Engineer: The target is a bacterial terminase large subunit gp17-like C-terminal domain-containing protein: MTWVDIRTAYPNQWLIVEALEAYTDAQSQRILSRIAVIESCGDGGAAMKRYRELHNEYPSRELYFVHTSRQNLDIQERHWLGVRRGAAKVS

The starting nanobody, numbered sequentially rather than by an antibody scheme, is: ELQLVESGGGLVQAGGSLTVSCAASGFTSSIKTMGWSRQAPGKERELVAMIENDGLTAYADTVEGRFTISRDNAKNTLYLQMNSLKPEDTAMYYCVATESYAFDLYNPRRPYWGQGTQVTVSG

Structure prediction before any mutation:
């Protein structure tokens, strides 16, 4: 799913999501081109707890917790390594 | 470039109150989310409160109803008002900030962290 699709299906709630396909663009923004909804959480506290638990169990998965009120994810990759495109390494 | 400096930690008796502060400097206009994380001796660091730039907040269950996160955008300062403090709230409290609405606290894409301020609750 795209983020637009997820916001439509899961309005106004906290989610745990996984980036299934992603790349970092020339402006150092992380673009999530394919996203899975892992869990819908009852509030932000539940999202924070579930995120920590899932990260401890699956530390290599690209997981996020985010509220679907956000029109854009605005994920900024803070790298000194410059531009990566196409064949970019995940994380 | 972005720097976070915490202050206001100290010793307080159980049932007491304390406010910790975090001054942000540098490229603060890029911050989407700020928060407070804490680490007690021998325990993992845990996020206890967060606030997004439009005022959306979230709290861990262990502090909800007792802690209030706020920020003063004019001063670029984040606050945590801690009421009804318990000995289990004893920890180093870290300010965290990210340029993202999607939280990934364990990833190098990441948050900026302060050096922390110690809060000790006796009693």
């Amino acid at each position: 799913m795209t983020w637009v699709d997820i916001r439509t299906a899961y309005p106004n709630q906290w989610l745990i999501v996984e980036a299934l396909e992603a790349y970092t663009d020339a402006q150092s923004q992380r673009i999530l081109s394919r996203i899975a909804v892992i869990e819908s959480c009852g509030d932000g506290g539940a999202a924070m707890k579930r995120y920590r638990e899932l990260h401890n169990e699956y530390p290599s998965r690209e997981l996020y917790f985010v509220h679907t009120s956000r029109q854009n994810l605005d994920i900024q990759e803070r790298h000194w390594l410059g531009v990566r495109r196409g064949a970019a390494k995940v994380s | 470039e972005l720097q976070l400096v915490e202050s206001g930690g100290g010793l307080v008796q159980a049932g007491g109150s304390l406010t910790v502060s975090c001054a942000a400097s540098g490229f603060t206009s890029s911050i989407k989310t700020m928060g407070w994380s804490r680490q007690a001796p021998g325990k993992e660091r845990e996020l206890v409160a967060m606030i997004e730039n439009d005022g959306l907040t979230a709290y861990a269950d262990t502090v909800e109803g007792r802690f209030t996160i706020s920020r003063d955008n004019a001063k670029n300062t984040l606050y945590l008002q801690m009421n009804s403090l318990k000995p289990e709230d004893t920890a180093m409290y870290y300010c965290v900030a990210t340029e993202s609405y999607a939280f990934d606290l364990y990833n190098p894409r990441r948050p900026y962290w302060g050096q922390g301020t110690q809060v000790t609750v006796s009693g």

Analyst: Every structure and outcome here is a computed prediction, not a laboratory measurement.

Engineer: What does L56D+Y112Q do to the nanobody?

Analyst: It is predicted to bind much more weakly. Originally, Leu56 in CDR2 rests against target Trp14 and His67, while Tyr112 in CDR3 packs and hydrogen-bonds with target Arg78. The mutant has no reliable placement, so neither mutation can be singled out.

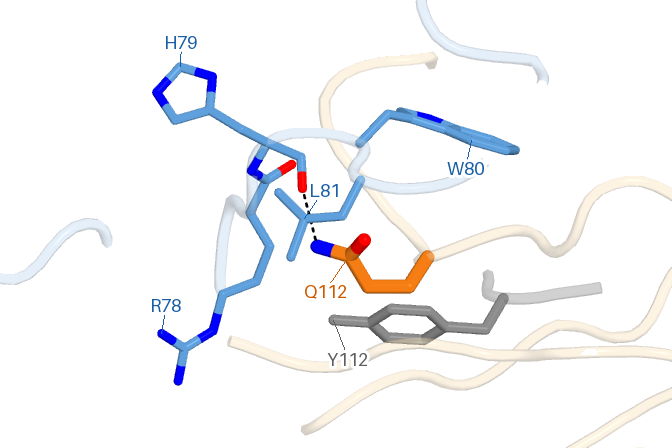
Y112Q beside target Arg78 and Trp80, with the old side chain gray, the new one orange and target residues blue. Each close-up shows one of several predicted models, with close polar atoms joined by dashes; the text counts only contacts that most of the models share.

Engineer: And Y59F+S100I on the starting design?

Analyst: Predicted binding is weaker. CDR2 position 59 still only grazes target Gly45 and Met48. In CDR3, Ile100 touches target Asp74 as well as Ile75, but neighboring Tyr101 loses its backbone hydrogen bond to target Leu73. The branched side chain may displace the loop.

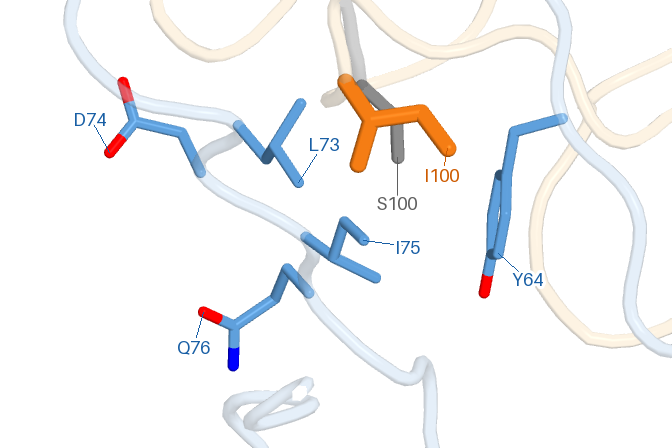
S100I beside target Asp74, Ile75 and Gln76.

Engineer: What about Y106F alone?

Analyst: It is predicted to bind more tightly and becomes the current lead. Without its hydroxyl, this CDR3 ring still lies against target Tyr51 and His55. Binder Pro108 and Arg109 gain backbone hydrogen bonds to target Arg78, and Arg109 leaves the like-charged target Arg30. Those changes may outweigh its lost salt bridge with target Glu62.

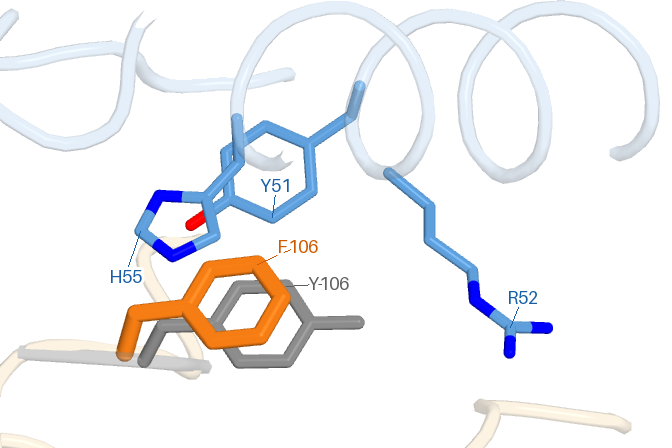
Y106F beside target Tyr51, Arg52 and His55.

Engineer: How does E99D+F106Y compare with that lead?

Analyst: It is expected to bind much more weakly. Asp99 in CDR3 keeps contact with target Gln76 and adds a salt bridge to Arg78, but binder Ser100 loses its hold on target Ile75 and Gln76. Restoring Tyr106 also undoes the earlier improvement, so the shorter acid's share is unclear.

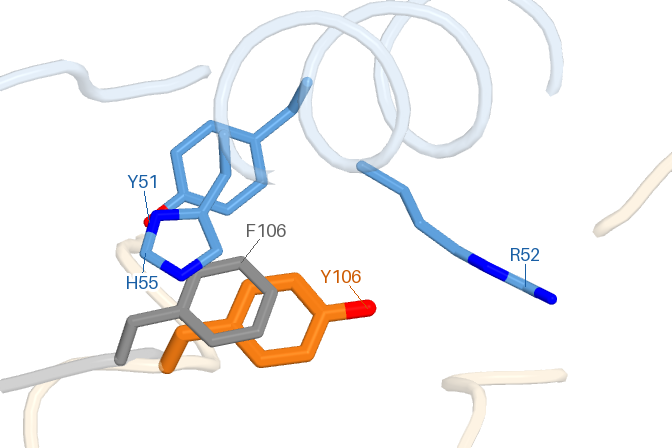
F106Y beside target Tyr51, Arg52 and His55.

Engineer: What happens with E52D+S100G?

Analyst: Modelled binding is far weaker. Asp52 in CDR2 keeps the salt bridge to target Arg70 but lacks glutamate's packing there. Gly100 gives up serine's contact with target Ile75 and hydrogen bond to the Gln76 backbone. Shortening both side chains probably loosens the fit.

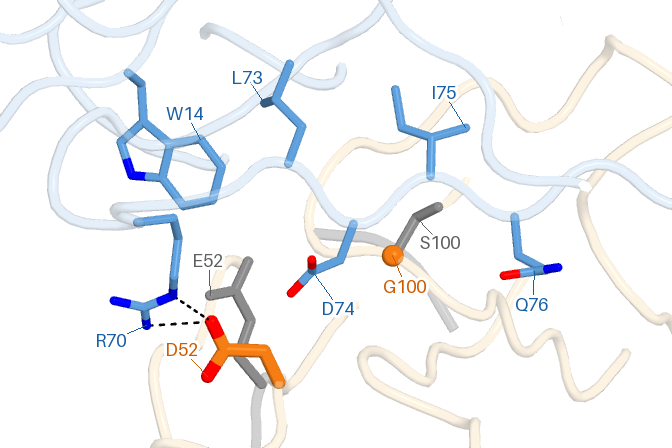
E52D+S100G with target Arg70, Asp74, Ile75 and Gln76.

Engineer: And S100G+F103Y?

Analyst: This design is predicted to bind more weakly. The nanobody shifts, leaving Gly100 without a stable contact. Tyr103 in CDR3 hydrogen-bonds to the backbone of target Leu73 and Asp74, but loses phenylalanine's backbone pairing with target Phe65. Glycine's flexibility may permit the rearrangement.

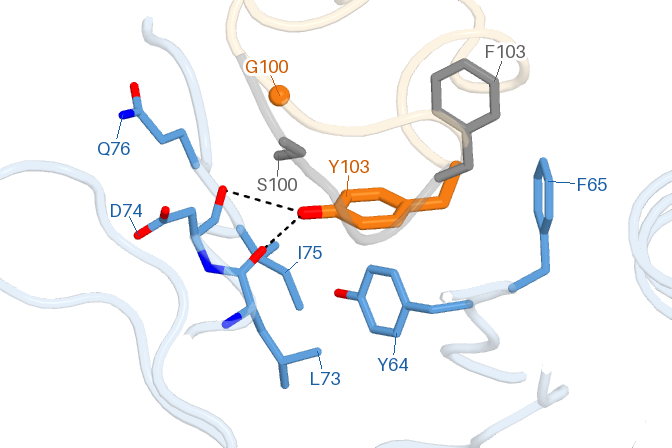
S100G+F103Y with target Phe65, Leu73, Asp74 and Ile75.

Engineer: How does D104I fare?

Analyst: It is predicted to bind much more weakly. Both side chains at this CDR3 position touch target Tyr64, but isoleucine cannot make aspartate's hydrogen bond to target Tyr51. The backbone bonds from binder Pro108 and Arg109 to target Arg78 also disappear, suggesting that Asp104 helps position the loop.

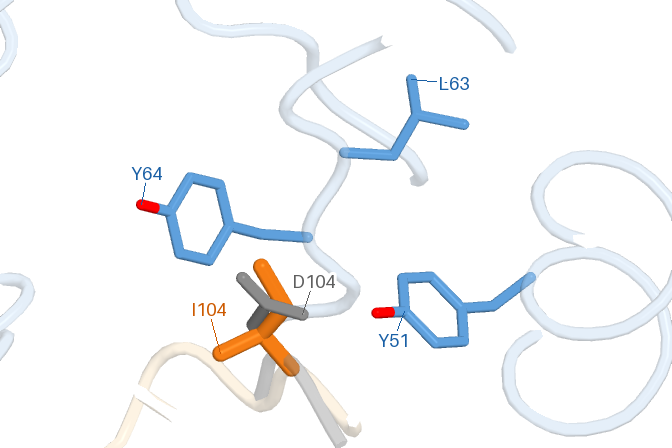
D104I beside target Tyr51, Leu63 and Tyr64.

Engineer: What about M50W+L56Q?

Analyst: Computed binding is far weaker, and no dependable pose emerges. In the current lead, Met50 in CDR2 fits among target Trp14, Met48 and Phe65, while Leu56 covers target Trp14 and His67. Rigid tryptophan may be too bulky to replace flexible methionine, though its effect is not isolated.

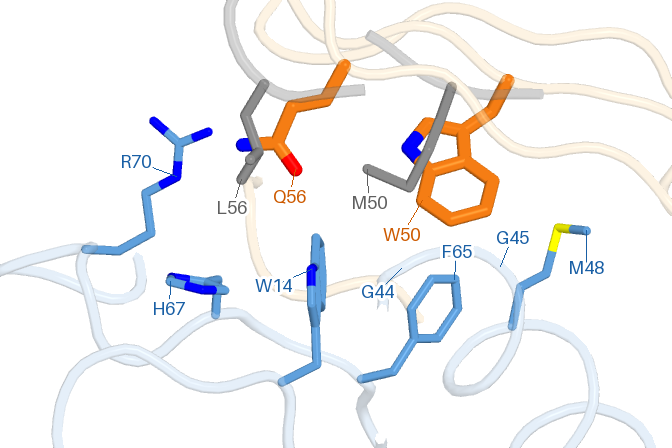
M50W+L56Q with target Trp14, Met48, Phe65 and His67.

Engineer: What does Y101L+P111A do?

Analyst: The pair is predicted to bind more tightly, and both CDR3 mutations join Y106F in the current lead. Leu101 keeps the contact with target Arg70 and backbone bond to Leu73, and adds packing against Asp74. Binder Ala102 gains its own backbone bond to target Leu73, whereas Ala111 loses proline's bond to target Arg78. Better backbone pairing may explain the gain, but the credit cannot be divided.

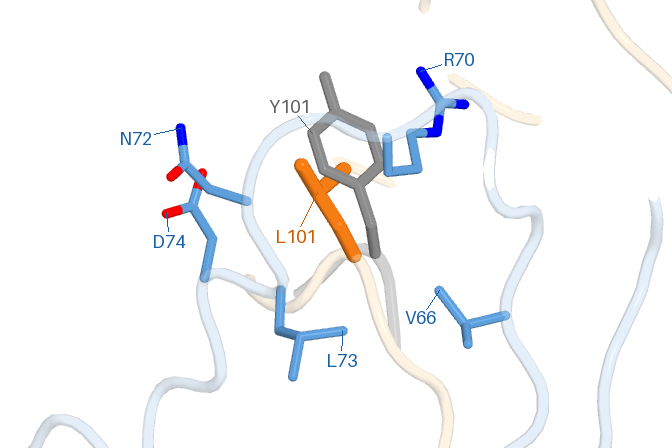
Y101L beside target Arg70, Leu73 and Asp74.

Engineer: And L56D+F103Y on that design?

Analyst: It is predicted to bind much more tightly and becomes the current lead. Tyr103 preserves phenylalanine's packing against target Trp14 and Phe65 and its backbone bond to Phe65. Leu56 only brushes target Trp14 in the preceding lead, and Asp56 makes no lasting contact. These contacts do not explain the gain. Each mutation appears earlier in a losing pair, so partners and background seem to matter.

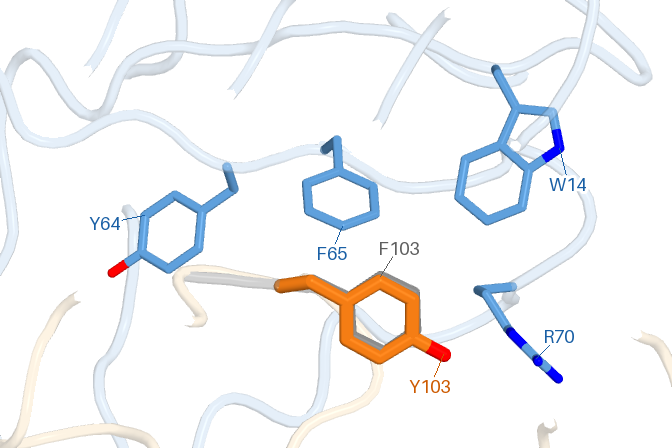
F103Y beside target Trp14, Phe65 and Arg70.

Engineer: How about Y59S+Y103W?

Analyst: Expected binding is much weaker, with no trustworthy placement. Tryptophan may crowd the space Tyr103 occupies against target Trp14 and Phe65. Serine also removes the ring at binder position 59, so either mutation could be responsible.

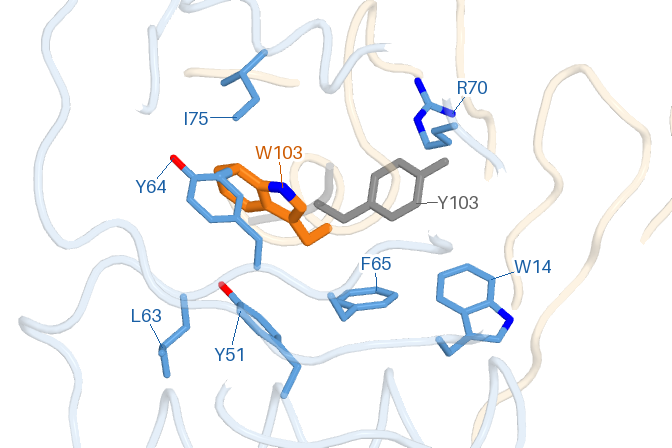
Y103W beside target Trp14, Tyr64 and Phe65.

Engineer: And Y59S+P108A?

Analyst: This too is predicted to bind much more weakly. Both positions have only glancing contacts before and after, 59 with target Gly45 and Met48, and 108 in CDR3 around target Arg78. Binder Leu105 does lose contact with target Phe65. The tyrosine or proline may therefore matter by supporting the nanobody's shape.

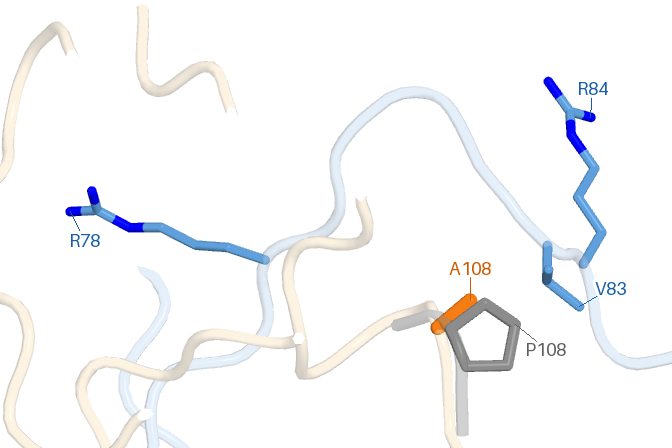
P108A with target Arg78, Val83 and Arg84.

Engineer: What does S100H give?

Analyst: Much weaker predicted binding. Histidine trades serine's contact with target Ile75 and bond to the Gln76 backbone for a bond to the Asp74 backbone and packing on Asp74 and Gln76. The nanobody moves, and Leu101 loses its backbone pairing with target Leu73 and Asp74. The ring seems too large here.

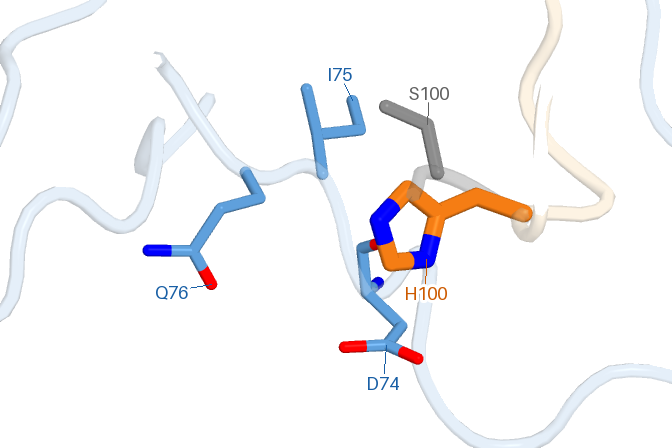
S100H beside target Asp74, Ile75 and Gln76.

Engineer: What about E52W+Y112T?

Analyst: It is modelled as binding far more weakly. Trp52 reaches target Trp14 but forfeits the salt bridge to Arg70, while Thr112 replaces ring packing on target Arg78 with a hydrogen bond. The new contacts apparently do not make up for the old.

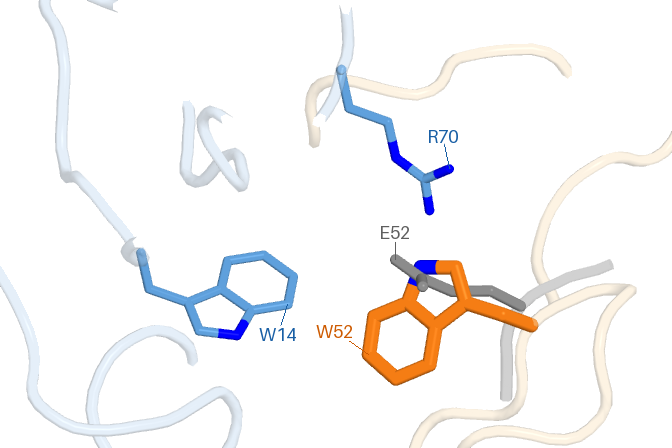
E52W beside target Trp14 and Arg70.

Engineer: How does A111Q do?

Analyst: It is predicted to bind much more weakly, with no reliable pose. Ala111 scarcely reaches target Arg78, so lost contacts offer little explanation. A longer side chain might disturb the base of CDR3.

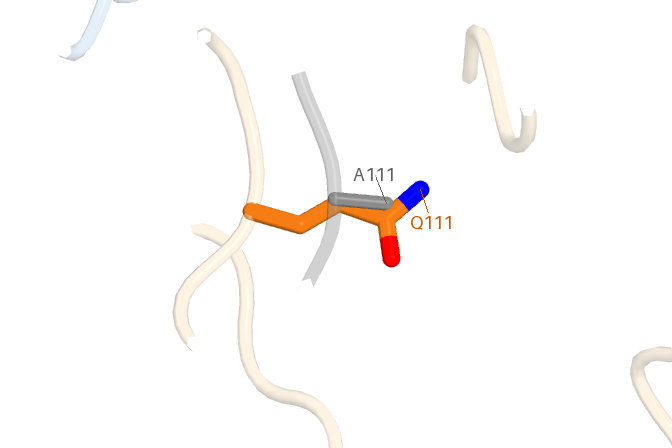
A111Q, with no target residue near enough to draw.

Engineer: And Y103V+A111W?

Analyst: Computed binding is again far weaker, and the placement is uncertain. Valine removes the ring that meets target Trp14 and Phe65, while tryptophan adds bulk where glutamine is already disfavored. Either could account for the result.

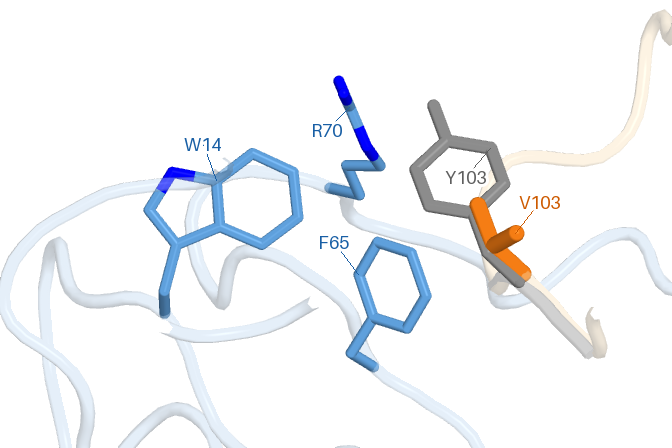
Y103V beside target Trp14, Phe65 and Arg70.

Engineer: Which design is best overall?

Analyst: The one carrying L56D+Y101L+F103Y+Y106F+P111A, which has a confidently modelled interface and is predicted to bind much more tightly than the start: ELQLVESGGGLVQAGGSLTVSCAASGFTSSIKTMGWSRQAPGKERELVAMIENDGDTAYADTVEGRFTISRDNAKNTLYLQMNSLKPEDTAMYYCVATESLAYDLFNPRRAYWGQGTQVTVSG

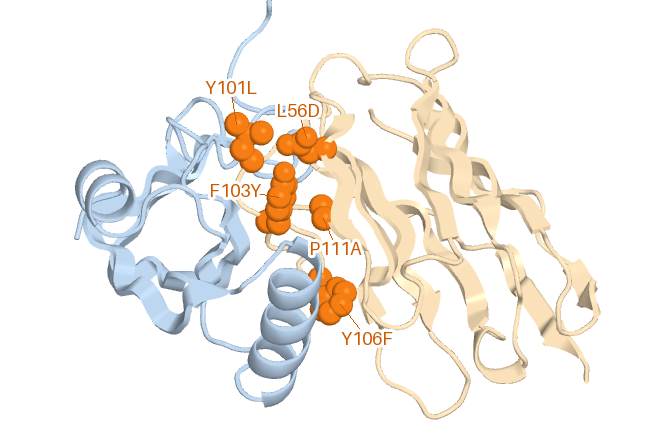
The whole final complex, with the target pale blue, the binder pale orange and side chains that differ from the start as orange spheres.

Engineer: What does this target want from a binder?

Analyst: The predictions favor a CDR3 whose residues 101 to 103 pair backbone to backbone with target Leu73, Asp74 and Phe65. That stretch does best with small, polar Ser100, nonpolar Leu101 and Ala102, and a single aromatic ring at 103. Binder Asp104 supplies a hydrogen bond to target Tyr51, and Phe106 a ring against target Tyr51 and His55.

Around that core, the favored design sets hydrophobic Leu47 and Met50 against target Met48 and Phe65. Its Glu44 and Glu52 pair with target Arg52 and Arg70, its Arg109 and Arg110 with target Glu77, and its Tyr112 lies against target Arg78.

The predictions argue against histidine at binder position 100, isoleucine at 104 and glutamine at 111. Paired mutations also caution, less directly, against glycine or isoleucine at 100, tryptophan at 50, 52 or 103, and removing the rings at 59, 103 or 112.